Scientist: A phenylalanine sits among the helices of our site on this HTH tetR-type domain-containing protein, part of a hydrophobic surface with charged residues around it.

The target sequence is: MSPRSGLTTERVVRGAAQLADEIGFDKLTLSAVARRFGVKDPSLYVHVRNLHDLRVRVALLASGELNERIGSAVAGRSGRDALIAFADAYRSYVLDHPERYAATQIRMDPAEVGDEPALLRSIELTTAVLRGYHLDDIAALDAARLLRSTFHGFATLEASGGFAHSRPAADSWPHIVEALHRTLSTWPSRD

The starting minibinder, 64 residues long, is: MKLFKYLEDLSSFEKVIFRAAIYLMPNFPDINLYDDEFDEETQKFLERLAKKVIERRKERRRRR

A model of the two together, with the target as the first chain:
Amino acid sequence: MSPRSGLTTERVVRGAAQLADEIGFDKLTLSAVARRFGVKDPSLYVHVRNLHDLRVRVALLASGELNERIGSAVAGRSGRDALIAFADAYRSYVLDHPERYAATQIRMDPAEVGDEPALLRSIELTTAVLRGYHLDDIAALDAARLLRSTFHGFATLEASGGFAHSRPAADSWPHIVEALHRTLSTWPSRD
Amino acid sequence: MKLFKYLEDLSSFEKVIFRAAIYLMPNFPDINLYDDEFDEETQKFLERLAKKVIERRKERRRRR
Repeated sequence: MSPRSGLTTERVVRGAAQLADEIGFDKLTLSAVARRFGVKDPSLYVHVRNLHDLRVRVALLASGELNERIGSAVAGRSGRDALIAFADAYRSYVLDHPERYAATQIRMDPAEVGDEPALLRSIELTTAVLRGYHLDDIAALDAARLLRSTFHGFATLEASGGFAHSRPAADSWPHIVEALHRTLSTWPSRD
Repeated sequence: MKLFKYLEDLSSFEKVIFRAAIYLMPNFPDINLYDDEFDEETQKFLERLAKKVIERRKERRRRR
């Protein structure tokens, strides 16, 4: 199939995400993507404005994939069960796509994010996890930071071999998620 | 401005979740929702997101 006849923005972004998985997100360049499709660099500029625009589009693709995996896992669950499903889905995505996941960590301006359905989905998923814990405003913010930091830190360390010389990470993970559940359940009231 | 019009229309629980969602999922911009001022782009972004939360709430009530 000729790349010229079938090349779309969606295909460019998916190809860039696949290339990031192979060579590293930080190694992604427009020239490398162009070579992947057998086209000259100018052909990519009809789809993306520059490398940063491509990186943002890959980040939004990866965020959408993560949200979909989490959403499928937490569907019909609440409280502790939702937390476990959320945590497990997050960890599994990072292990499957550590470099593509790295794209989700780039800084983006609100204008670059736009009206992506993934952001509304994120609100729904956060609701599913936190609803049953009855946290006030400040507690909910701190709890969200605790959860994200724990999932990100553990999963990225695991993916990079950070736990290679000890108890298998998979054995620790359920205990860590249970500890998070207990912390959320007993979060101090400000009164 | 401390709250946007659409943020004022959110329920107490929705305000908590809206703020928490900014920090739980990696695809949200790094925004401090306790700032007194936002640039025009950030303000419009937050207003659009809050409006969609309200619309989704209304849709769920009609189906239930």

How do they meet?

Colleague: Every structure and binding effect here is a model prediction, not an experimental finding. That phenylalanine, target F86, meets binder L24 and M25, where helix 2 runs into a loop. Helix 2 lies against target I123, T126 and T127, while the loop and helix 3 reach target P110 and L119. Each mutant is compared with the parent, the best design up to that point.

Scientist: Binder N27, in that loop, touches target S63 and L119 and hydrogen-bonds to S122. What does N27D do?

Colleague: It scores far above the start and becomes the parent. D27 keeps L119 and S122 and adds a hydrogen bond to target N67, while binder Y23 gains a backbone bond to target R148. The carboxylate probably anchors the loop by accepting bonds from both polar neighbours.

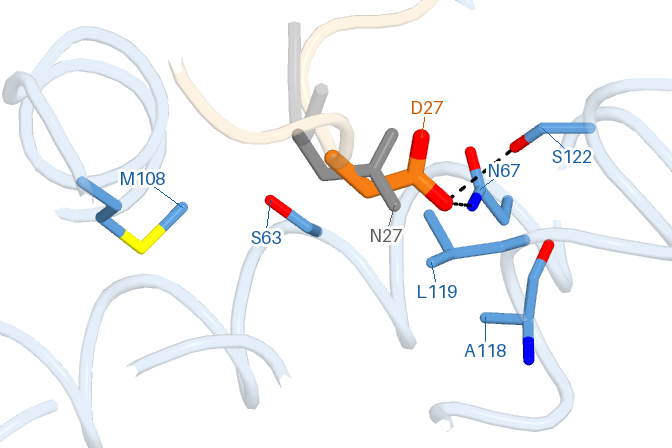
N27D near target S63, N67, L119 and S122, with the old side chain gray, the new one orange and target residues blue. Here and below, any dashes link polar atoms that lie close in one sampled model; the description keeps to bonds found in a majority of the models.

Scientist: Binder A20, on helix 2, only grazes target T126, L130, A140, L141 and A144. What about A20V?

Colleague: That mutant is predicted to bind much more weakly. V20 rests against A140 and L141, but binder L24 loses target A144. A branched side chain may hold the helix slightly off this surface.

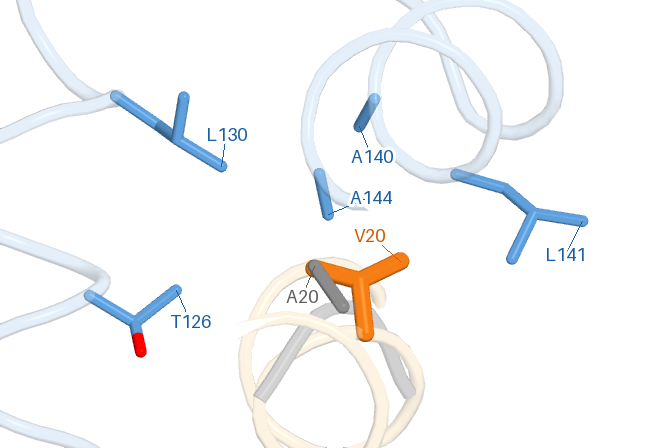
A20V among target T126, L130, A140, L141 and A144.

Scientist: And I17E? On the same helix, binder I17 lies against target I123, T126 and T127.

Colleague: It scores far below the parent, and the binder cannot be placed reliably. Presumably the swap removes hydrophobic packing and partly buries a charge.

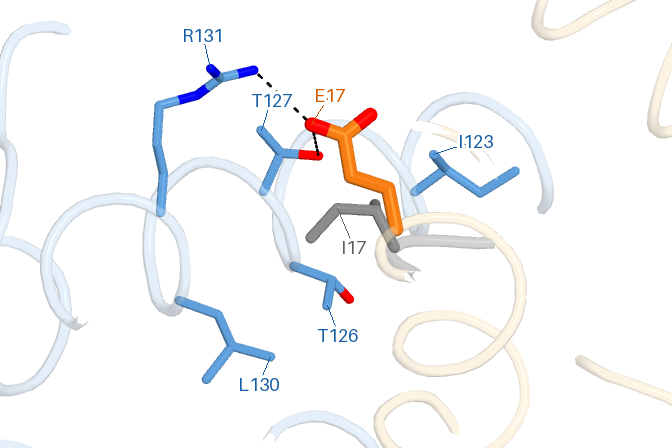
I17E beside target I123, T126 and T127.

Scientist: Take V16L, F45Y and L49E together. Binder V16 touches target D137. On helix 3, binder F45 meets target P110, G114 and L119, and binder L49 meets target L119, L120 and I123.

Colleague: The combination is predicted to be very damaging and yields no trustworthy arrangement. Glutamate against that greasy patch is a plausible cause, but the three effects cannot be separated.

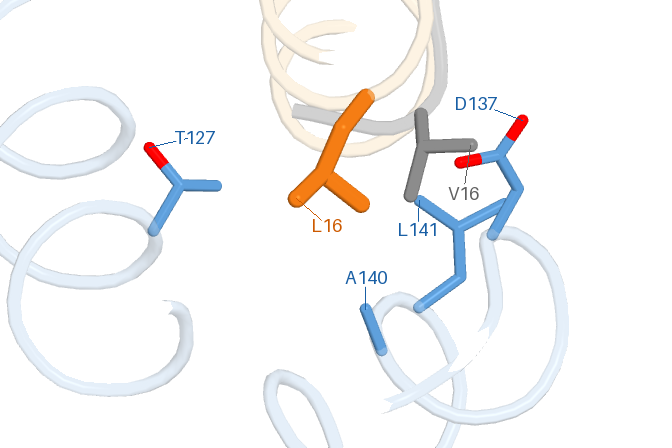
V16L near target D137, A140 and L141.

Scientist: Binder M25 contacts target F86 and S122, and its backbone bonds to R148. How does M25H fare?

Colleague: Predicted binding is far weaker, and the new contacts are uncertain. A rigid, polar ring probably cannot fill the space as flexible methionine does.

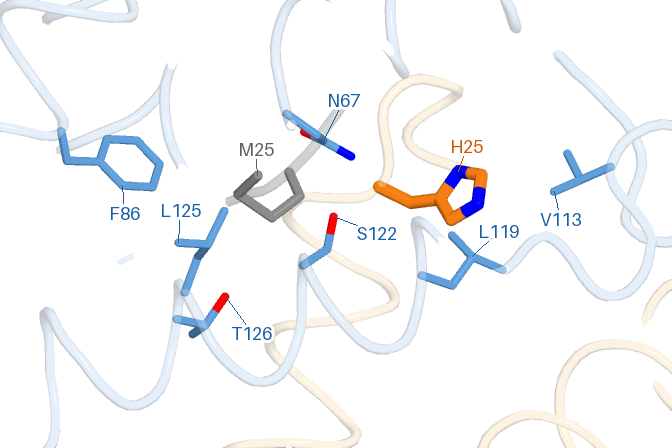
M25H overlaid on the parent's pose, near target F86 and S122.

Scientist: Binder Y23, on helix 2, leans on target L141 and R145, hydrogen-bonds to R145 and has that backbone bond to R148. What happens with Y23G?

Colleague: It scores far below the parent, with no dependable pose. Glycine gives up the whole side chain and may also loosen the helix.

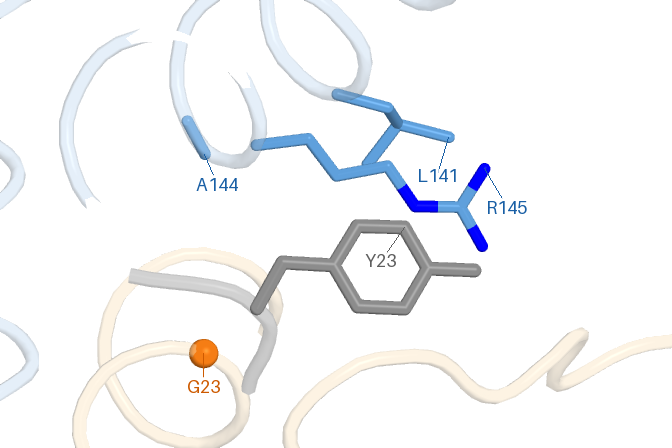
Y23G overlaid on the parent's pose, beside target L141, A144 and R145.

Scientist: And Y23E, facing the same L141 and R145?

Colleague: This is also predicted to be severely damaging, and the geometry is unresolved. Glutamate could in principle pair with R145, so the two swaps suggest that the aromatic ring's packing is what matters.

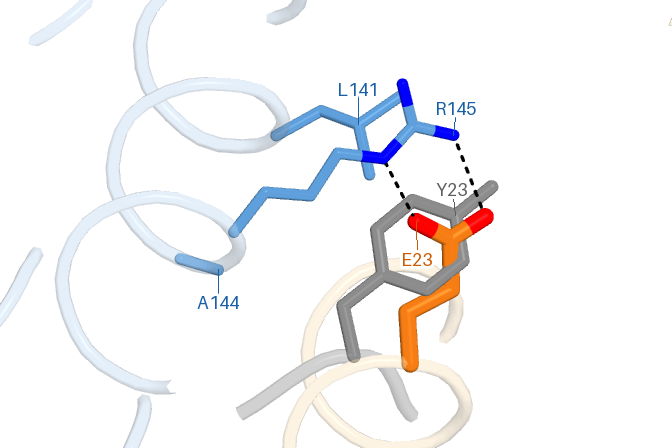
Y23E beside target L141, A144 and R145.

Scientist: Next door, binder I22 just brushes target R148. What does I22V do?

Colleague: It scores about level with the parent, which keeps I22. V22 has no lasting target contact, so the missing methyl group probably contributes little.

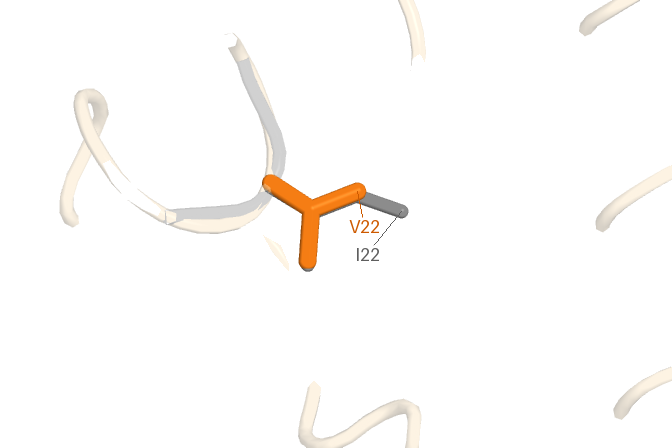
I22V, with no target residue close enough to draw.

Scientist: Consider L24P, D30Y and F45L. Binder L24 meets target F86, T126, A144 and L147. Binder D30, in the loop, forms a salt bridge with target R107 and a backbone bond with M108. Binder F45 covers target P110, G114 and L119.

Colleague: The mutant is predicted to bind far more weakly and has no reliable placement. Proline could distort helix 2, tyrosine cannot keep the salt bridge, and leucine offers less surface. Any of these might contribute.

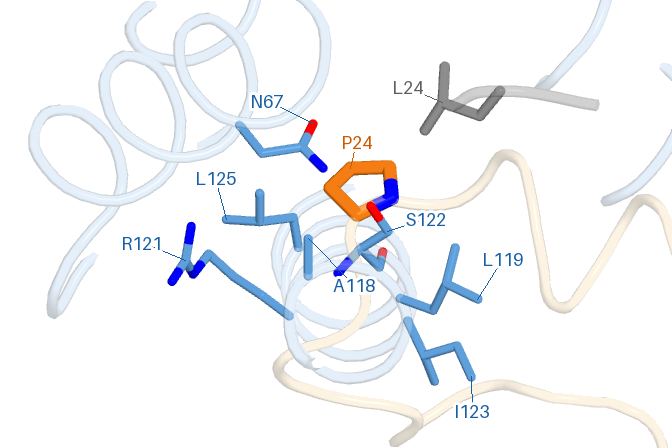
L24P overlaid on the parent's pose, with target N67, L119, S122 and I123.

Scientist: Binder A21, on helix 2, sits against target I123 and T126. What about A21I?

Colleague: It is predicted to be highly damaging, leaving the binder's position in doubt. The helices likely approach too closely here to admit isoleucine.

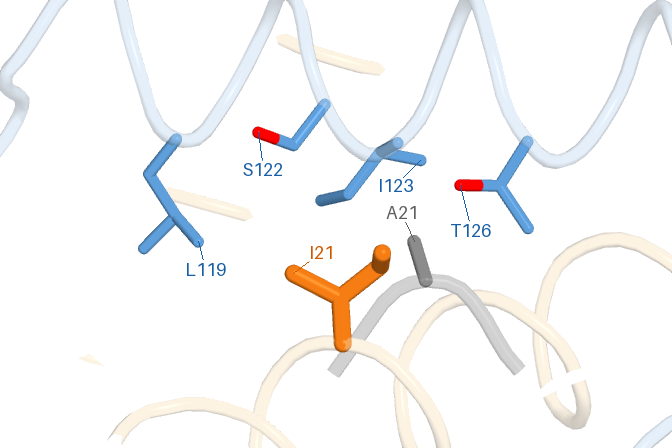
A21I near target L119, S122, I123 and T126.

Scientist: Earlier on that helix, binder F13 touches target T127 and R131. How does F13E compare?

Colleague: It is predicted to bind more tightly and is carried forward. E13 loses T127 but stays against R131 and forms a salt bridge with it, which likely explains the gain. Elsewhere, binder K52 pairs with target D115, and binder V53 reaches target I123.

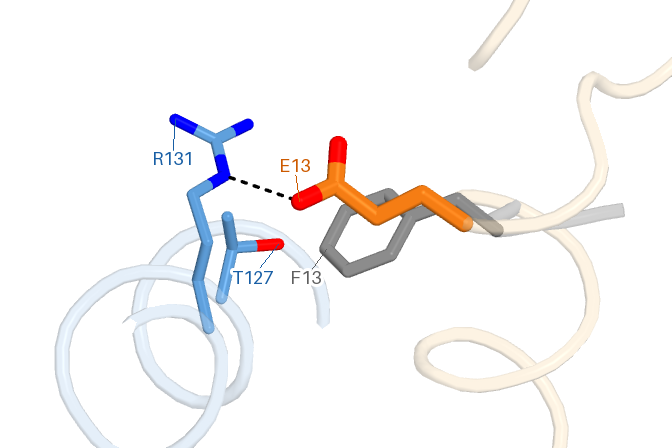
F13E beside target T127 and R131.

Scientist: Binder S11, in the loop before helix 2, has no persistent target contact. And S11T?

Colleague: The swap is predicted to be tolerated, with essentially no change, and is not kept. T11 finds no steady partner either, as might be expected of a conservative swap off the interface.

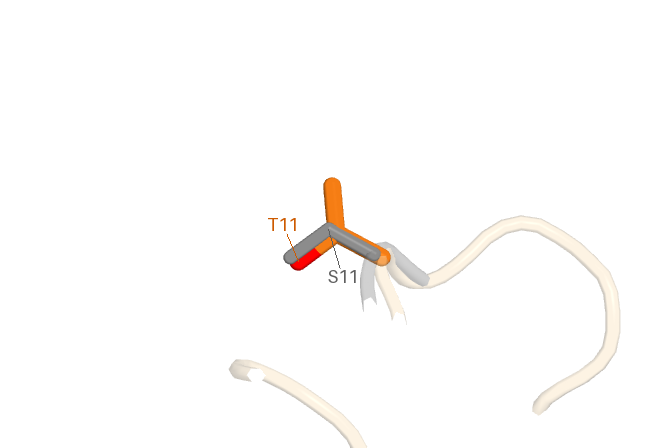
S11T, with no target residue near enough to show.

Scientist: Binder P29, in the loop after helix 2, rests on target D109, P110 and V113. What does P29I do?

Colleague: It scores far below the parent. I29 keeps those neighbours, reaches target L119 and bonds to R107 through its backbone. However, the binder shifts, parting its E13 from target R131 and its V16 from target D137. Proline probably holds the loop in a shape that keeps the rest aligned.

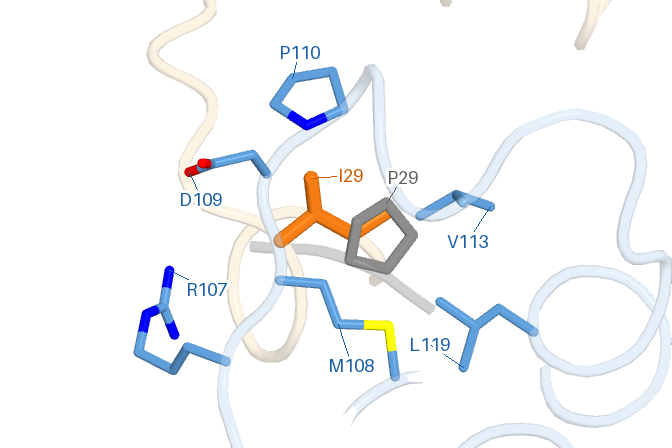
P29I among target R107, D109, P110, V113 and L119.

Scientist: How about D9G, S11T and E41A together? Binder loop residues D9 and S11 have no stable target contacts, and E41, on helix 3, touches target A111.

Colleague: This mutant scores above the parent, and all three swaps are kept. G9 and T11 still lack steady partners, and A41 still touches A111, so the contacts do not explain the gain. S11T alone is neutral, which points to the other swaps or to the combination.

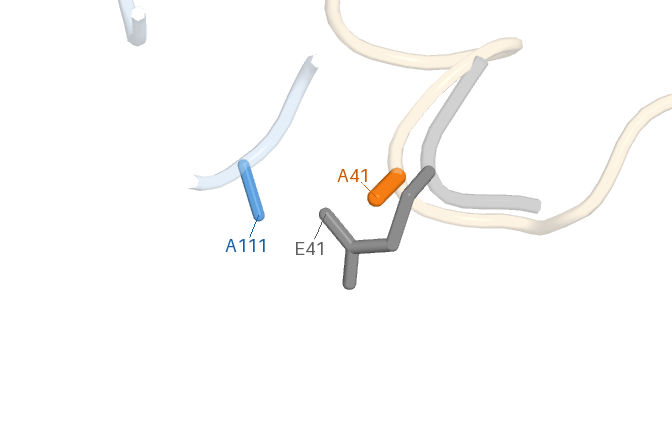
E41A beside target A111.

Scientist: Now take A20L, F45R and L49K. Binder A20 skims the surface around target A140 and L141, binder F45 meets target P110 and L119, and binder L49 meets target L119 and I123.

Colleague: Much weaker binding is predicted, without a credible pose. Leucine may crowd the helix, and two positive charges land on hydrophobic surface, though no single swap can be blamed.

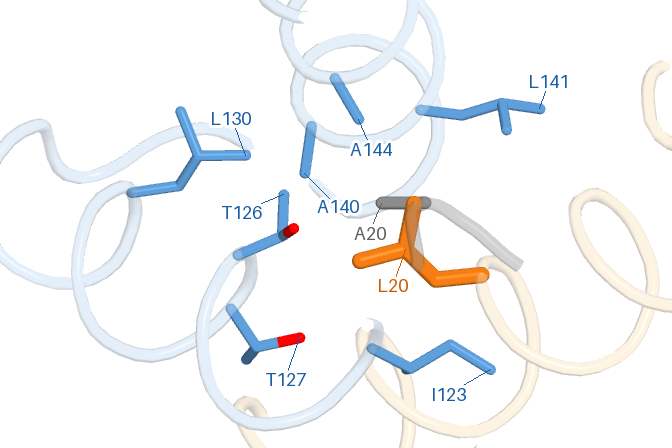
A20L among target T126, L130, A140, L141 and A144.

Scientist: Binder I31, in the loop, makes only glancing contact with target P110. What about I31S?

Colleague: It scores far below the parent, and its placement is uncertain. So slight a contact does not account for that; isoleucine may instead support the binder's own fold.

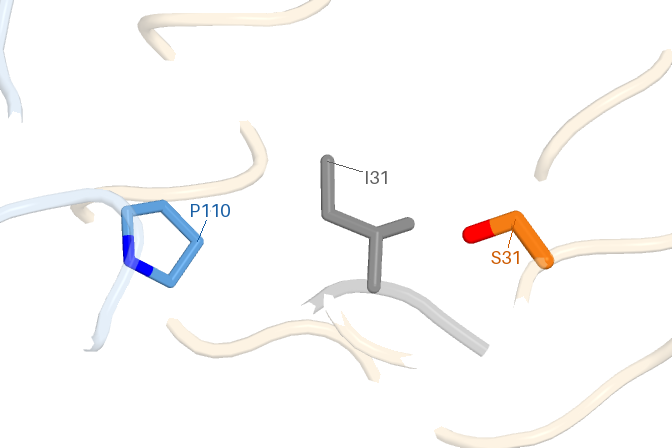
I31S overlaid on the parent's pose, near target P110.

Scientist: And E13Q, L24M and F28Y? Binder E13 pairs with target R131, binder L24 sits among target F86, T126, A144, L147 and R148, and binder F28, in the loop, touches target L119 and S122.

Colleague: Together they are predicted to be strongly damaging, and no clear complex emerges. Glutamine gives up the charge pair, while methionine and the added hydroxyl may disturb close packing. Their separate shares are unknown.

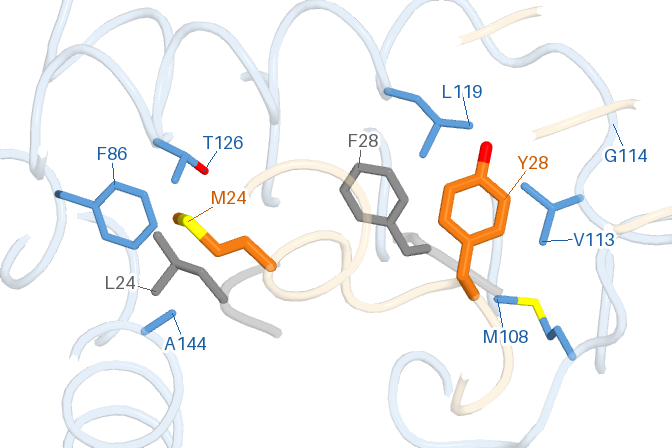
L24M and F28Y overlaid on the parent's pose, with target F86, L119, T126 and A144.

Scientist: Binder P26, just past helix 2, contacts target L66. How does P26E do?

Colleague: It is predicted to bind far more weakly, with contacts too uncertain to describe. Glutamate probably relaxes the turn and sets a charge against leucine.

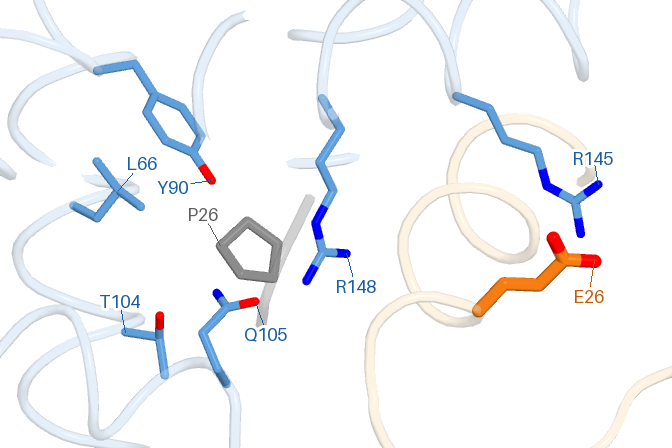
P26E overlaid on the parent's pose, near target L66, Y90 and T104.

Scientist: Which design ranks highest overall?

Colleague: The one carrying D9G, S11T, F13E, N27D and E41A. It scores far above the start, and its interface is predicted with confidence.

Its sequence is: MKLFKYLEGLTSEEKVIFRAAIYLMPDFPDINLYDDEFDEATQKFLERLAKKVIERRKERRRRR

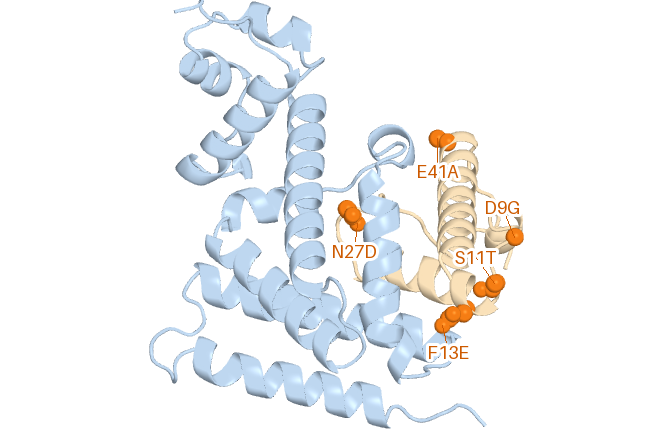
The whole final complex, with the target pale blue, the binder pale orange and side chains that differ from the start as orange spheres.

Scientist: So what does this target want from a binder?

Colleague: The predictions favor a hydrophobic core: binder I17 against target I123, T126 and T127, an aromatic Y23 against target L141 and R145, and binder L24 and M25 around target F86. Alanine is preferred at binder positions 20 and 21. The loop does best with prolines at 26 and 29, isoleucine at 31, and an aspartate at 27 bonding to target N67 and S122.

Around that core, they favor complementary charges, with binder E13 facing target R131. The modelled complex also pairs binder D30 with target R107, binder K52 with target D115, and binder R56 and R60 with target E124, though no swap isolates those pairs. Binder F45 and L49 seem best left hydrophobic, on evidence from combined swaps only. The predictions argue against putting charge into the core, adding bulk where the helices meet, removing the Y23 ring or replacing the loop's prolines.